Fitting a Nanobody to a HigB Family Toxin

On a surface where nonpolar side chains lie among charged ones, a binder has to cover the oily patches without burying a charge that has no partner. That was the problem posed by this target, a HigB family toxin of a type II toxin-antitoxin system from unclassified Caldilineaceae. The structures and outcomes below all came from a model that predicts structure, and real binding could differ.

Target sequence: MDLINEPIIDRAKRKHADARDWLTNWCHEVRSSSWENPDAVRNLFPRASILPDNRVVFRVKGNRYRLIVHIDYRKGIVVAVFFGTHAEYDEFNAREA

Starting nanobody sequence: QVQLVESGGGLVQAGGSLRLSCAASGFTIDGYFSAWYRQAPGKEREWVAAILDDGITTKYADSVKGRFTISRDNAKNTVYLQMNSLKPEDTAVYYCYVAAVRQYWGQGTQVTVSA

Predicted complex (target, then binder):
Amino acid sequence: MDLINEPIIDRAKRKHADARDWLTNWCHEVRSSSWENPDAVRNLFPRASILPDNRVVFRVKGNRYRLIVHIDYRKGIVVAVFFGTHAEYDEFNAREA
Amino acid sequence: QVQLVESGGGLVQAGGSLRLSCAASGFTIDGYFSAWYRQAPGKEREWVAAILDDGITTKYADSVKGRFTISRDNAKNTVYLQMNSLKPEDTAVYYCYVAAVRQYWGQGTQVTVSA
């Protein structure tokens, strides 16, 4: 897969040292994988949440962080759209409800 | 109601410039990842440019780097794409994309670049 918006991941690694190794491995898996469908994603990341409109939520360090992506399975593109703590995710979601 | 409305598309000669606008209503764009995508006839939709919630970090597709500039004005709740040195290959429908926990797509604006 081709990873777009990698700077959000780089910021997350700098801000959250405990997520750095997980995010480094995640970027490696994304670049070395050919995900044709959501099942391919869940084979590698069984705890990922598959959402409508080609979105996926990854749980980072148990439930401490959420990484949200948009995936174009046909073009082989992954766009990182959000990284934050569980509290930041909930606050953002409540603000839009 | 939540909407993204693109404007500023049209017909332009090669070498010309256009500025696209994407106005958001029903939510604030602050704190969102923002991007432009495009779809040419007979092709799949492709990513063009992105700007993060900080309004500083930008990224571009290789095909537009140095020619296009993405920006955002949180006070106007609007994302922009300045397109310079346009080529016929830039002819497409341009879509605004805004996402974080939720995601929104605009309806698209046509850009046509004639030789």
């Amino acid at each position: 897969m081709d990873l777009i918006n990698e700077p959000i991941i780089d910021r997350a690694k700098r801000k959250h040292a405990d997520a750095r190794d997980w995010l480094t491995n995640w970027c490696h898996e994304v670049r070395s994988s050919s995900w044709e469908n959501p099942d391919a994603v869940r084979n590698l990341f069984p705890r990922a949440s598959i959402l409508p409109d080609n979105r996926v939520v990854f749980r980072v360090k148990g439930n401490r962080y959420r990484l949200i992506v948009h995936i174009d399975y046909r073009k082989g593109i992954v766009v990182a759209v959000f990284f934050g703590t569980h509290a930041e995710y909930d606050e953002f979601n409540a603000r839009e409800a | 109601q939540v909407q993204l409305v693109e404007s500023g598309g049209g017909l332009v000669q090669a070498g010309g410039s256009l500025r696209l606008s994407c106005a958001a209503s029903g939510f604030t764009i602050d704190g969102y990842f923002s991007a432009w995508y495009r779809q040419a006839p007979g092709k799949e939709r492709e990513w063009v440019a992105a700007i993060l919630d900080d309004g500083i970090t930008t990224k571009y597709a290789d095909s537009v780097k140095g020619r296009f500039t993405i920006s955002r004005d949180n006070a106007k709740n609007t994302v922009y794409l300045q397109m310079n040195s346009l080529k016929p290959e830039d002819t497409a429908v341009y879509y605004c994309y805004v996402a974080a926990v939720r995601q929104y797509w605009g309806q698209g604006t046509q850009v046509t670049v004639s030789a």

Residues are numbered sequentially along each chain, not by an antibody scheme, and CDR1 to CDR3 are the nanobody's binding loops. Each variant was made from the baseline, the best design so far, and compared with it. The first baseline was the starting nanobody, which the model could not place reliably on the toxin.

Variant 1. Tryptophan was put in place of Arg102 in CDR3, which had no established contacts. The result was a poorer predicted binder. Trading a charge for a large aromatic ring left the pose uncertain, so no contact could explain the decline.

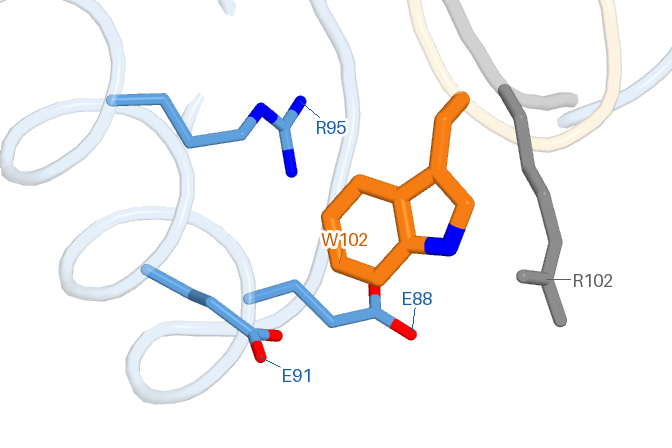
Tryptophan (orange) in place of Arg102 (gray), with target Glu88, Glu91 and Arg95 (blue) and the old binder laid onto the new pose. Throughout, dashed lines are the polar contacts of just the one model drawn; the text goes by what most predictions agree on, which may be fewer bonds.

Variant 2. In CDR2, tryptophan took the place of Asp54, also without a known partner. This too gave a poorer predicted binder. The added nonpolar surface brought no dependable pose.

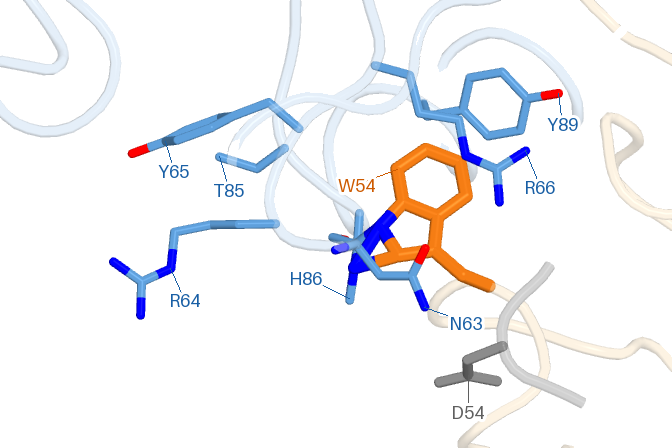
Tryptophan in place of Asp54, with target Arg64, Tyr65 and His86, the old binder laid onto the new pose.

Variant 3. Two mutations came together in CDR3, leucine in place of Ala99 and tyrosine in place of Gln103, neither position having defined contacts. The pair made a poorer predicted binder. The pose stayed unresolved, and their effects could not be separated.

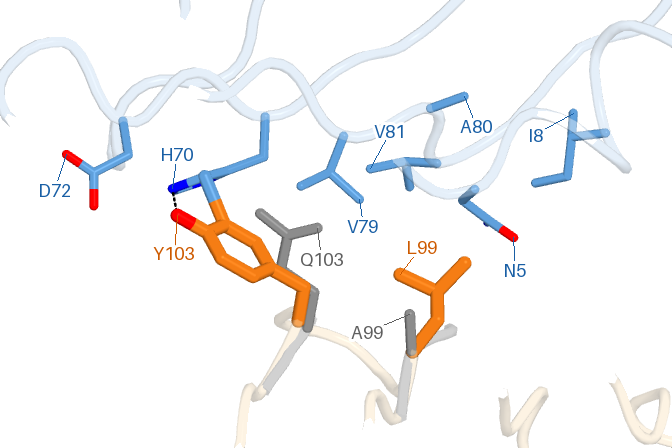
Leucine at 99 and tyrosine at 103, with target His70, Val79 and Val81, the old binder laid onto the new pose.

Variant 4. Alanine went in place of Leu52, a CDR2 residue with no assignable contacts. The variant was about equal to the baseline as a predicted binder and was not kept. Shortening the side chain left the placement in doubt.

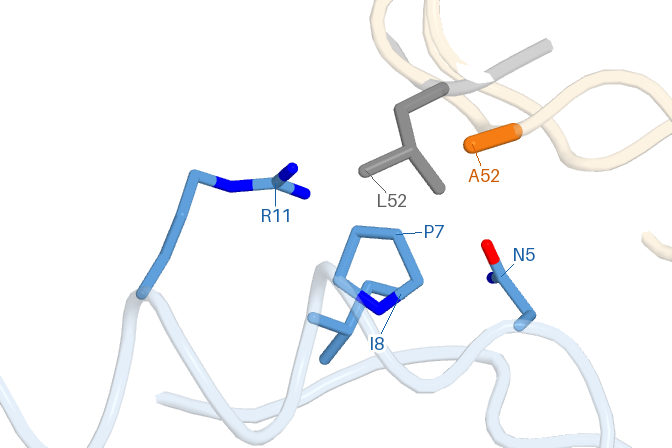
Alanine in place of Leu52, with target Asn5, Pro7, Ile8 and Arg11.

Variant 5. Leucine stood in place of Val101 in CDR3, whose partners were unknown. A poorer predicted binder resulted. The chemical change was a single extra carbon, and without a trustworthy pose its cost went unexplained.

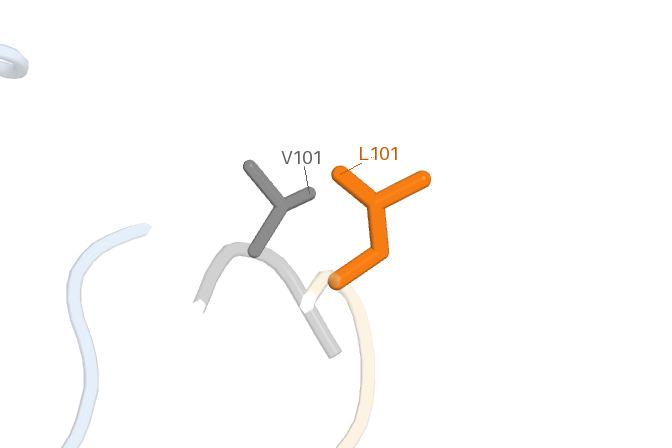
Leucine in place of Val101, the old binder laid onto the new pose, with no target residue near enough to draw.

Variant 6. At the base of CDR3, leucine was put in place of Tyr97, which had no settled contacts. Losing the ring and its hydroxyl gave a poorer predicted binder. Again there was no reliable interface to inspect.

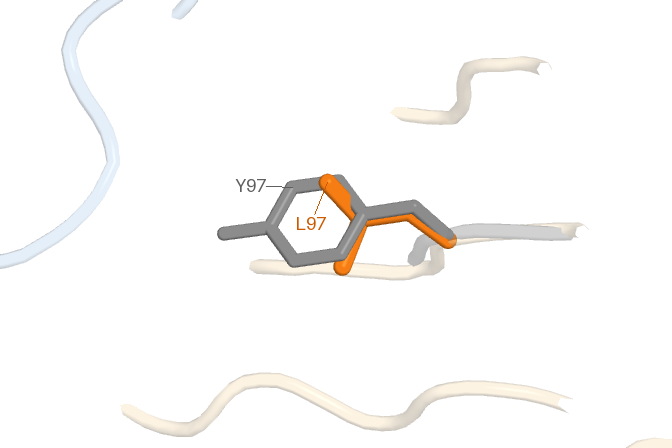
Leucine in place of Tyr97, the old binder laid onto the new pose, with no target residue in drawing range.

Variant 7. Glycine took the place of Ala99, still without an identifiable partner. This was a poorer predicted binder. Glycine may have loosened CDR3, although the uncertain pose offered no evidence for that.

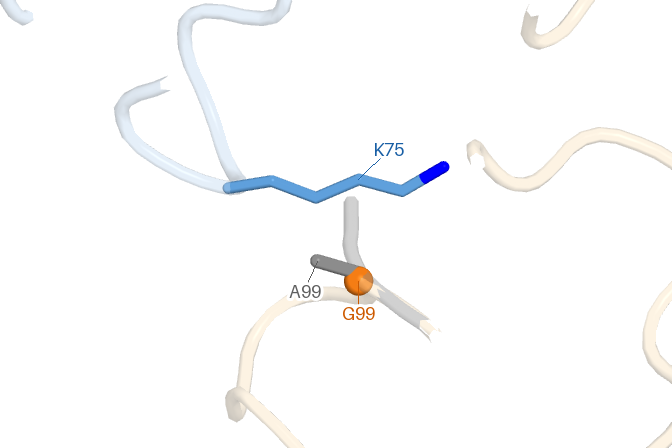
Glycine in place of Ala99, with target Lys75, the old binder laid onto the new pose.

Variant 8. Arginine went in place of Ala100, another CDR3 residue with no defined contacts. The variant was a far better predicted binder and became the baseline. A credible pose now appeared, in which Arg100 formed a salt bridge with target Glu96, lay against Phe82 and Phe92, and hydrogen-bonded through its backbone to Arg55. Arginine probably suited this spot because its long stem could cover aromatic rings while its charged tip reached the acid, apparently outweighing the like charge of nearby target Arg95.

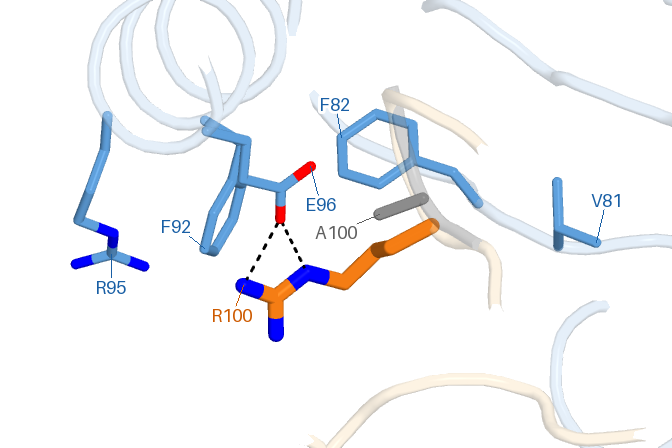
Arginine in place of Ala100, with target Phe82, Phe92, Arg95 and Glu96.

Variant 9. Lysine was put in place of Tyr32 in CDR1, and arginine in place of Gln103. The tyrosine had touched and hydrogen-bonded to target Glu96, while the glutamine had bonded to the backbone of target Asp53 and rested on Arg55. Together the mutations gave a much poorer predicted binder. The pose became unreliable, perhaps through loss of those bonds or repulsion between Arg103 and target Arg55.

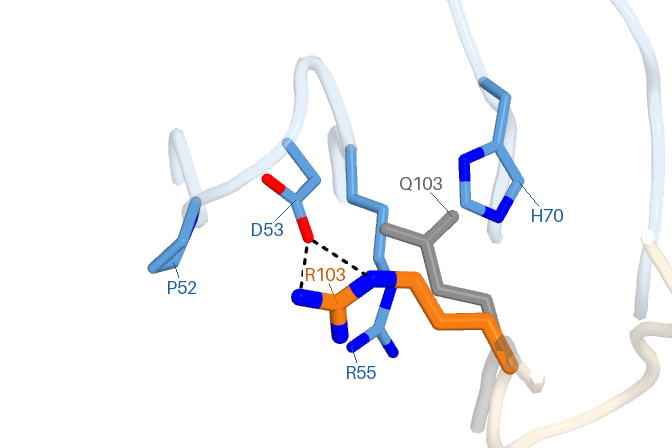
Arginine in place of Gln103, with target Asp53, Arg55 and His70.

Variant 10. Leucine in place of Val101 was tried on the Arg100 baseline. The valine had nestled among target Ile68, Phe82, Tyr89, Phe92 and Asn93, its backbone bonded to Arg55. A far poorer predicted binder came of it. No firm pose remained, suggesting that this largely nonpolar pocket, as this particular baseline approached it, had little spare room.

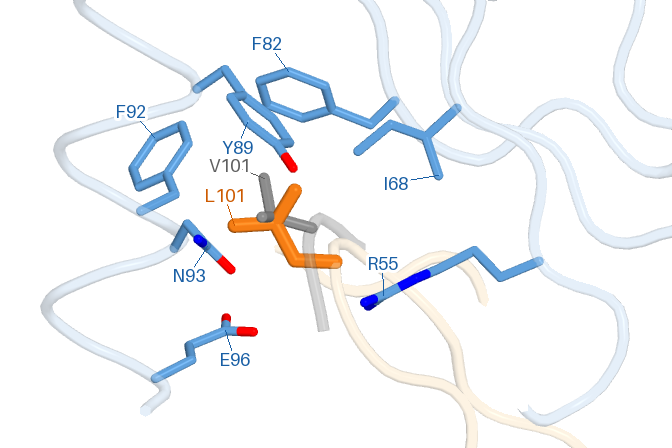
Leucine in place of Val101, with target Ile68, Phe82, Tyr89 and Phe92.

Variant 11. Arginine took the place of Tyr32, the partner of target Glu96, and glutamate took the place of Val101 in the pocket. The combination was a much poorer predicted binder. It had no dependable pose. Burying a carboxylate among nonpolar groups is usually costly, but losing the tyrosine could also have been responsible.

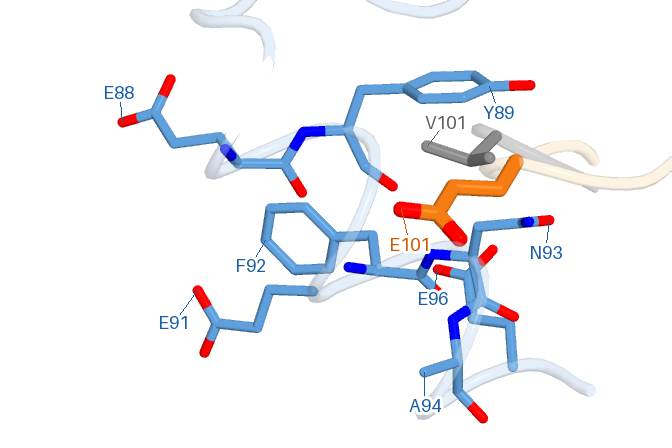
Glutamate in place of Val101, with target Tyr89, Phe92 and Glu96, the variant laid onto the earlier pose.

Variant 12. Leucine went in place of Phe33 in CDR1, and tyrosine in place of Ala99. The phenylalanine had covered target Ile4, Val79 and Val81, and the alanine had also touched Val81. This proved a far poorer predicted binder. The model could no longer place it with confidence. Tyrosine may have crowded the space beside target Val81, though neither mutation was tested alone.

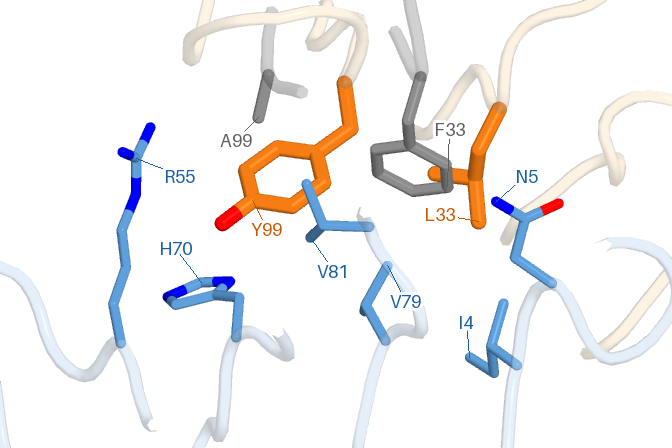
Leucine at 33 and tyrosine at 99, with target Ile4, Val79 and Val81.

Variant 13. Valine was put in place of Phe33, the ring lying over target Ile4, Val79 and Val81. The outcome was a better predicted binder, and Val33 joined Arg100 in the baseline. Valine kept only the Val81 contact, but the binder's Tyr37 now met target His70, and its Lys59 met target Ile4. A smaller nonpolar side chain probably let the surrounding surfaces settle closer together.

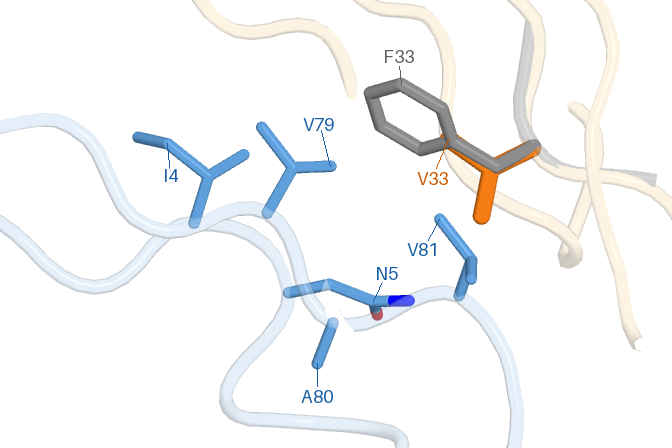
Valine in place of Phe33, with target Ile4, Val79 and Val81.

Variant 14. Tryptophan again took the place of Arg102, which by now hydrogen-bonded to target Asn93 and Glu96 and lay along Glu96 and Ala97. It made a much poorer predicted binder. The pose lost its definition, plausibly because a rigid ring could not reproduce the flexible arginine's polar contacts.

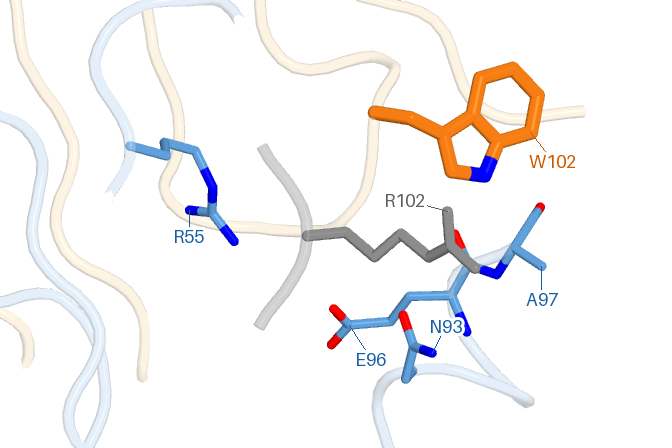
Tryptophan in place of Arg102, with target Asn93, Glu96 and Ala97, the variant laid onto the earlier pose.

Variant 15. Asparagine stood in place of Val33, which had touched target Val81, and tryptophan in place of Tyr104 in CDR3, which had hydrogen-bonded to the backbone of target Glu96. The double mutant was a far poorer predicted binder. No reliable pose survived. Either a polar amide on a nonpolar patch or the missing tyrosine hydroxyl could have accounted for this.

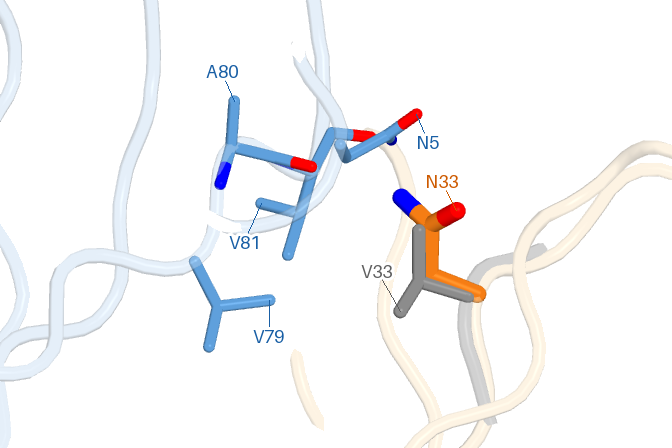
Asparagine in place of Val33, with target Val79 and Val81, the variant laid onto the earlier pose.

Variant 16. Arginine went in place of Tyr97, which had rested against target His70. The change produced a much poorer predicted binder. Its placement became uncertain, possibly because a ring contact had been exchanged for a positive charge near target Arg55.

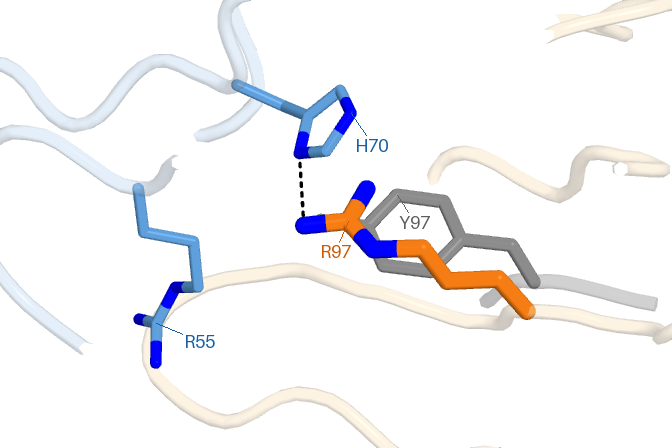
Arginine in place of Tyr97, with target Arg55 and His70.

Variant 17. Alanine was put in place of Leu52, which had touched target Asn5 and Pro7, together with leucine in place of Val101, still in its pocket. This was a better predicted binder, and both mutations entered the baseline. The pose shifted. Ala52 kept both contacts, while Leu101 left target Phe82 and Tyr89, leaned on Arg55 and Glu96, and added a backbone hydrogen bond to His70. The binder's Val33 moved from target Val81 to Asn5 and Val79. Leucine had twice been unfavorable alone and alanine neutral, so the smaller residues at 33 and 52 may have permitted a seating that accommodated leucine. Neither mutation could be credited separately.

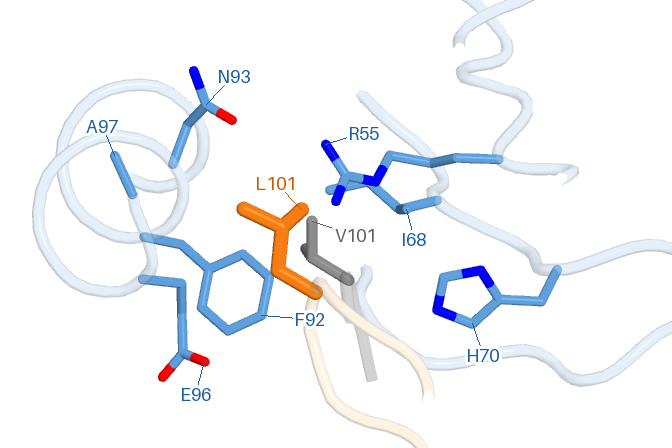
Leucine in place of Val101, with target Arg55, Ile68, His70 and Phe92, the old binder laid onto the new pose.

Variant 18. Lysine alone took the place of Tyr32, which now lay against target Phe92. A far poorer predicted binder resulted. The lysine found no lasting contact, and the binder's Arg100 shifted its packing from target Glu96 to Phe92. An aromatic ring probably served better here than a flexible cation, consistent with variants 9 and 11.

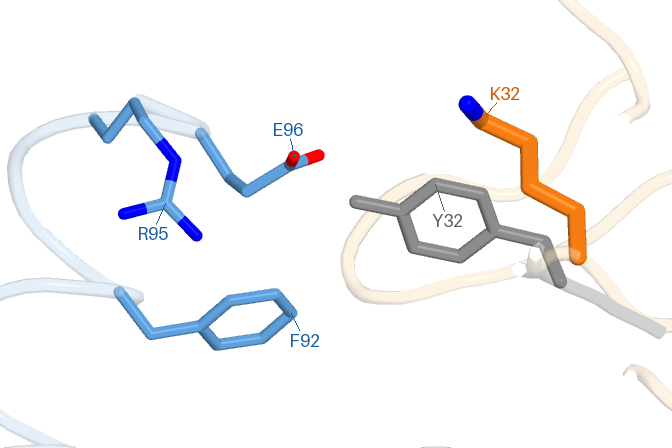
Lysine in place of Tyr32, with target Phe92, Arg95 and Glu96.

Variant 19. Isoleucine went in place of Val33, which had touched target Asn5 and Val79, and tyrosine in place of Leu101, which had lain among target Arg55, Ile68, Phe92, Asn93 and Glu96. The pair was a much poorer predicted binder. Ile33 additionally reached target Ile4, while Tyr101 gained Ala97 but lost Ile68 and Asn93. In CDR2, Ala50, Ala52 and Asp53 lost contacts with target Ile4 or Asn5. Extra bulk at either position may have levered that loop away.

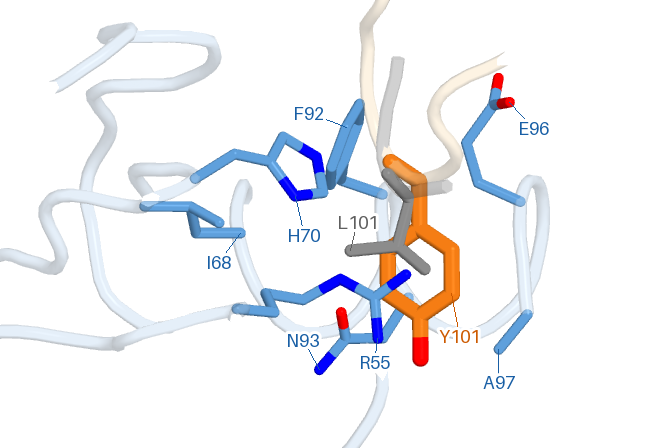
Tyrosine in place of Leu101, with target Arg55, Ile68, Phe92 and Ala97.

The best design overall was variant 17, carrying Val33, Ala52, Arg100 and Leu101. It was a far better predicted binder than the starting nanobody, with a confidently modelled interface.

Final sequence: QVQLVESGGGLVQAGGSLRLSCAASGFTIDGYVSAWYRQAPGKEREWVAAIADDGITTKYADSVKGRFTISRDNAKNTVYLQMNSLKPEDTAVYYCYVARLRQYWGQGTQVTVSA

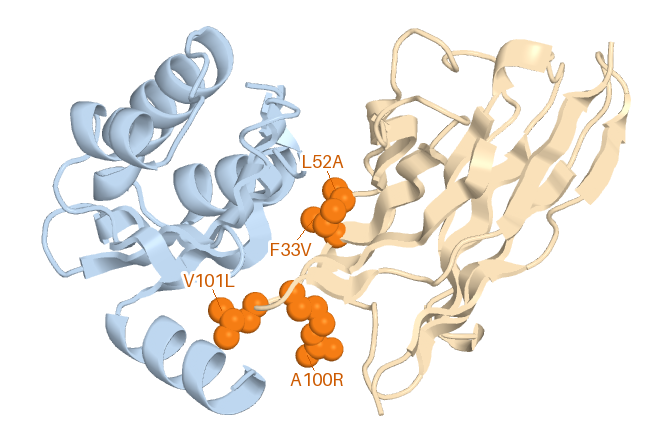
The final complex, with the target pale blue, the binder pale orange and the side chains that differ from the start as orange spheres.

For this target, the predictions favored an interface anchored by CDR3. They called for arginine at 100 to pair with target Glu96, and a medium aliphatic side chain at 101 against target Ile68 and Phe92, with the loop's backbone bonded to Arg55 and His70. Leucine at 101 was favored only in the company of Val33 and Ala52, small nonpolar residues facing target Asn5, Val79 and Pro7. Tyrosine at 32, against target Phe92, was best retained, as were Tyr97 and Arg102.

Other modelled contacts were never tested by mutation. The binder's Glu44 paired with target Arg74 and Lys75, its Asp53 paired with target Arg11, and its Trp47 covered target Ile4 and Ile77.

The predictions argued against lysine at 32, arginine at 97 and tryptophan at 102. Less certainly, since these came only in pairs, they disfavored charge or an aromatic ring at 101, a polar residue at 33 and bulk at 99. Throughout, a side chain's fit with its neighbors appeared to matter more than the number of target residues it touched.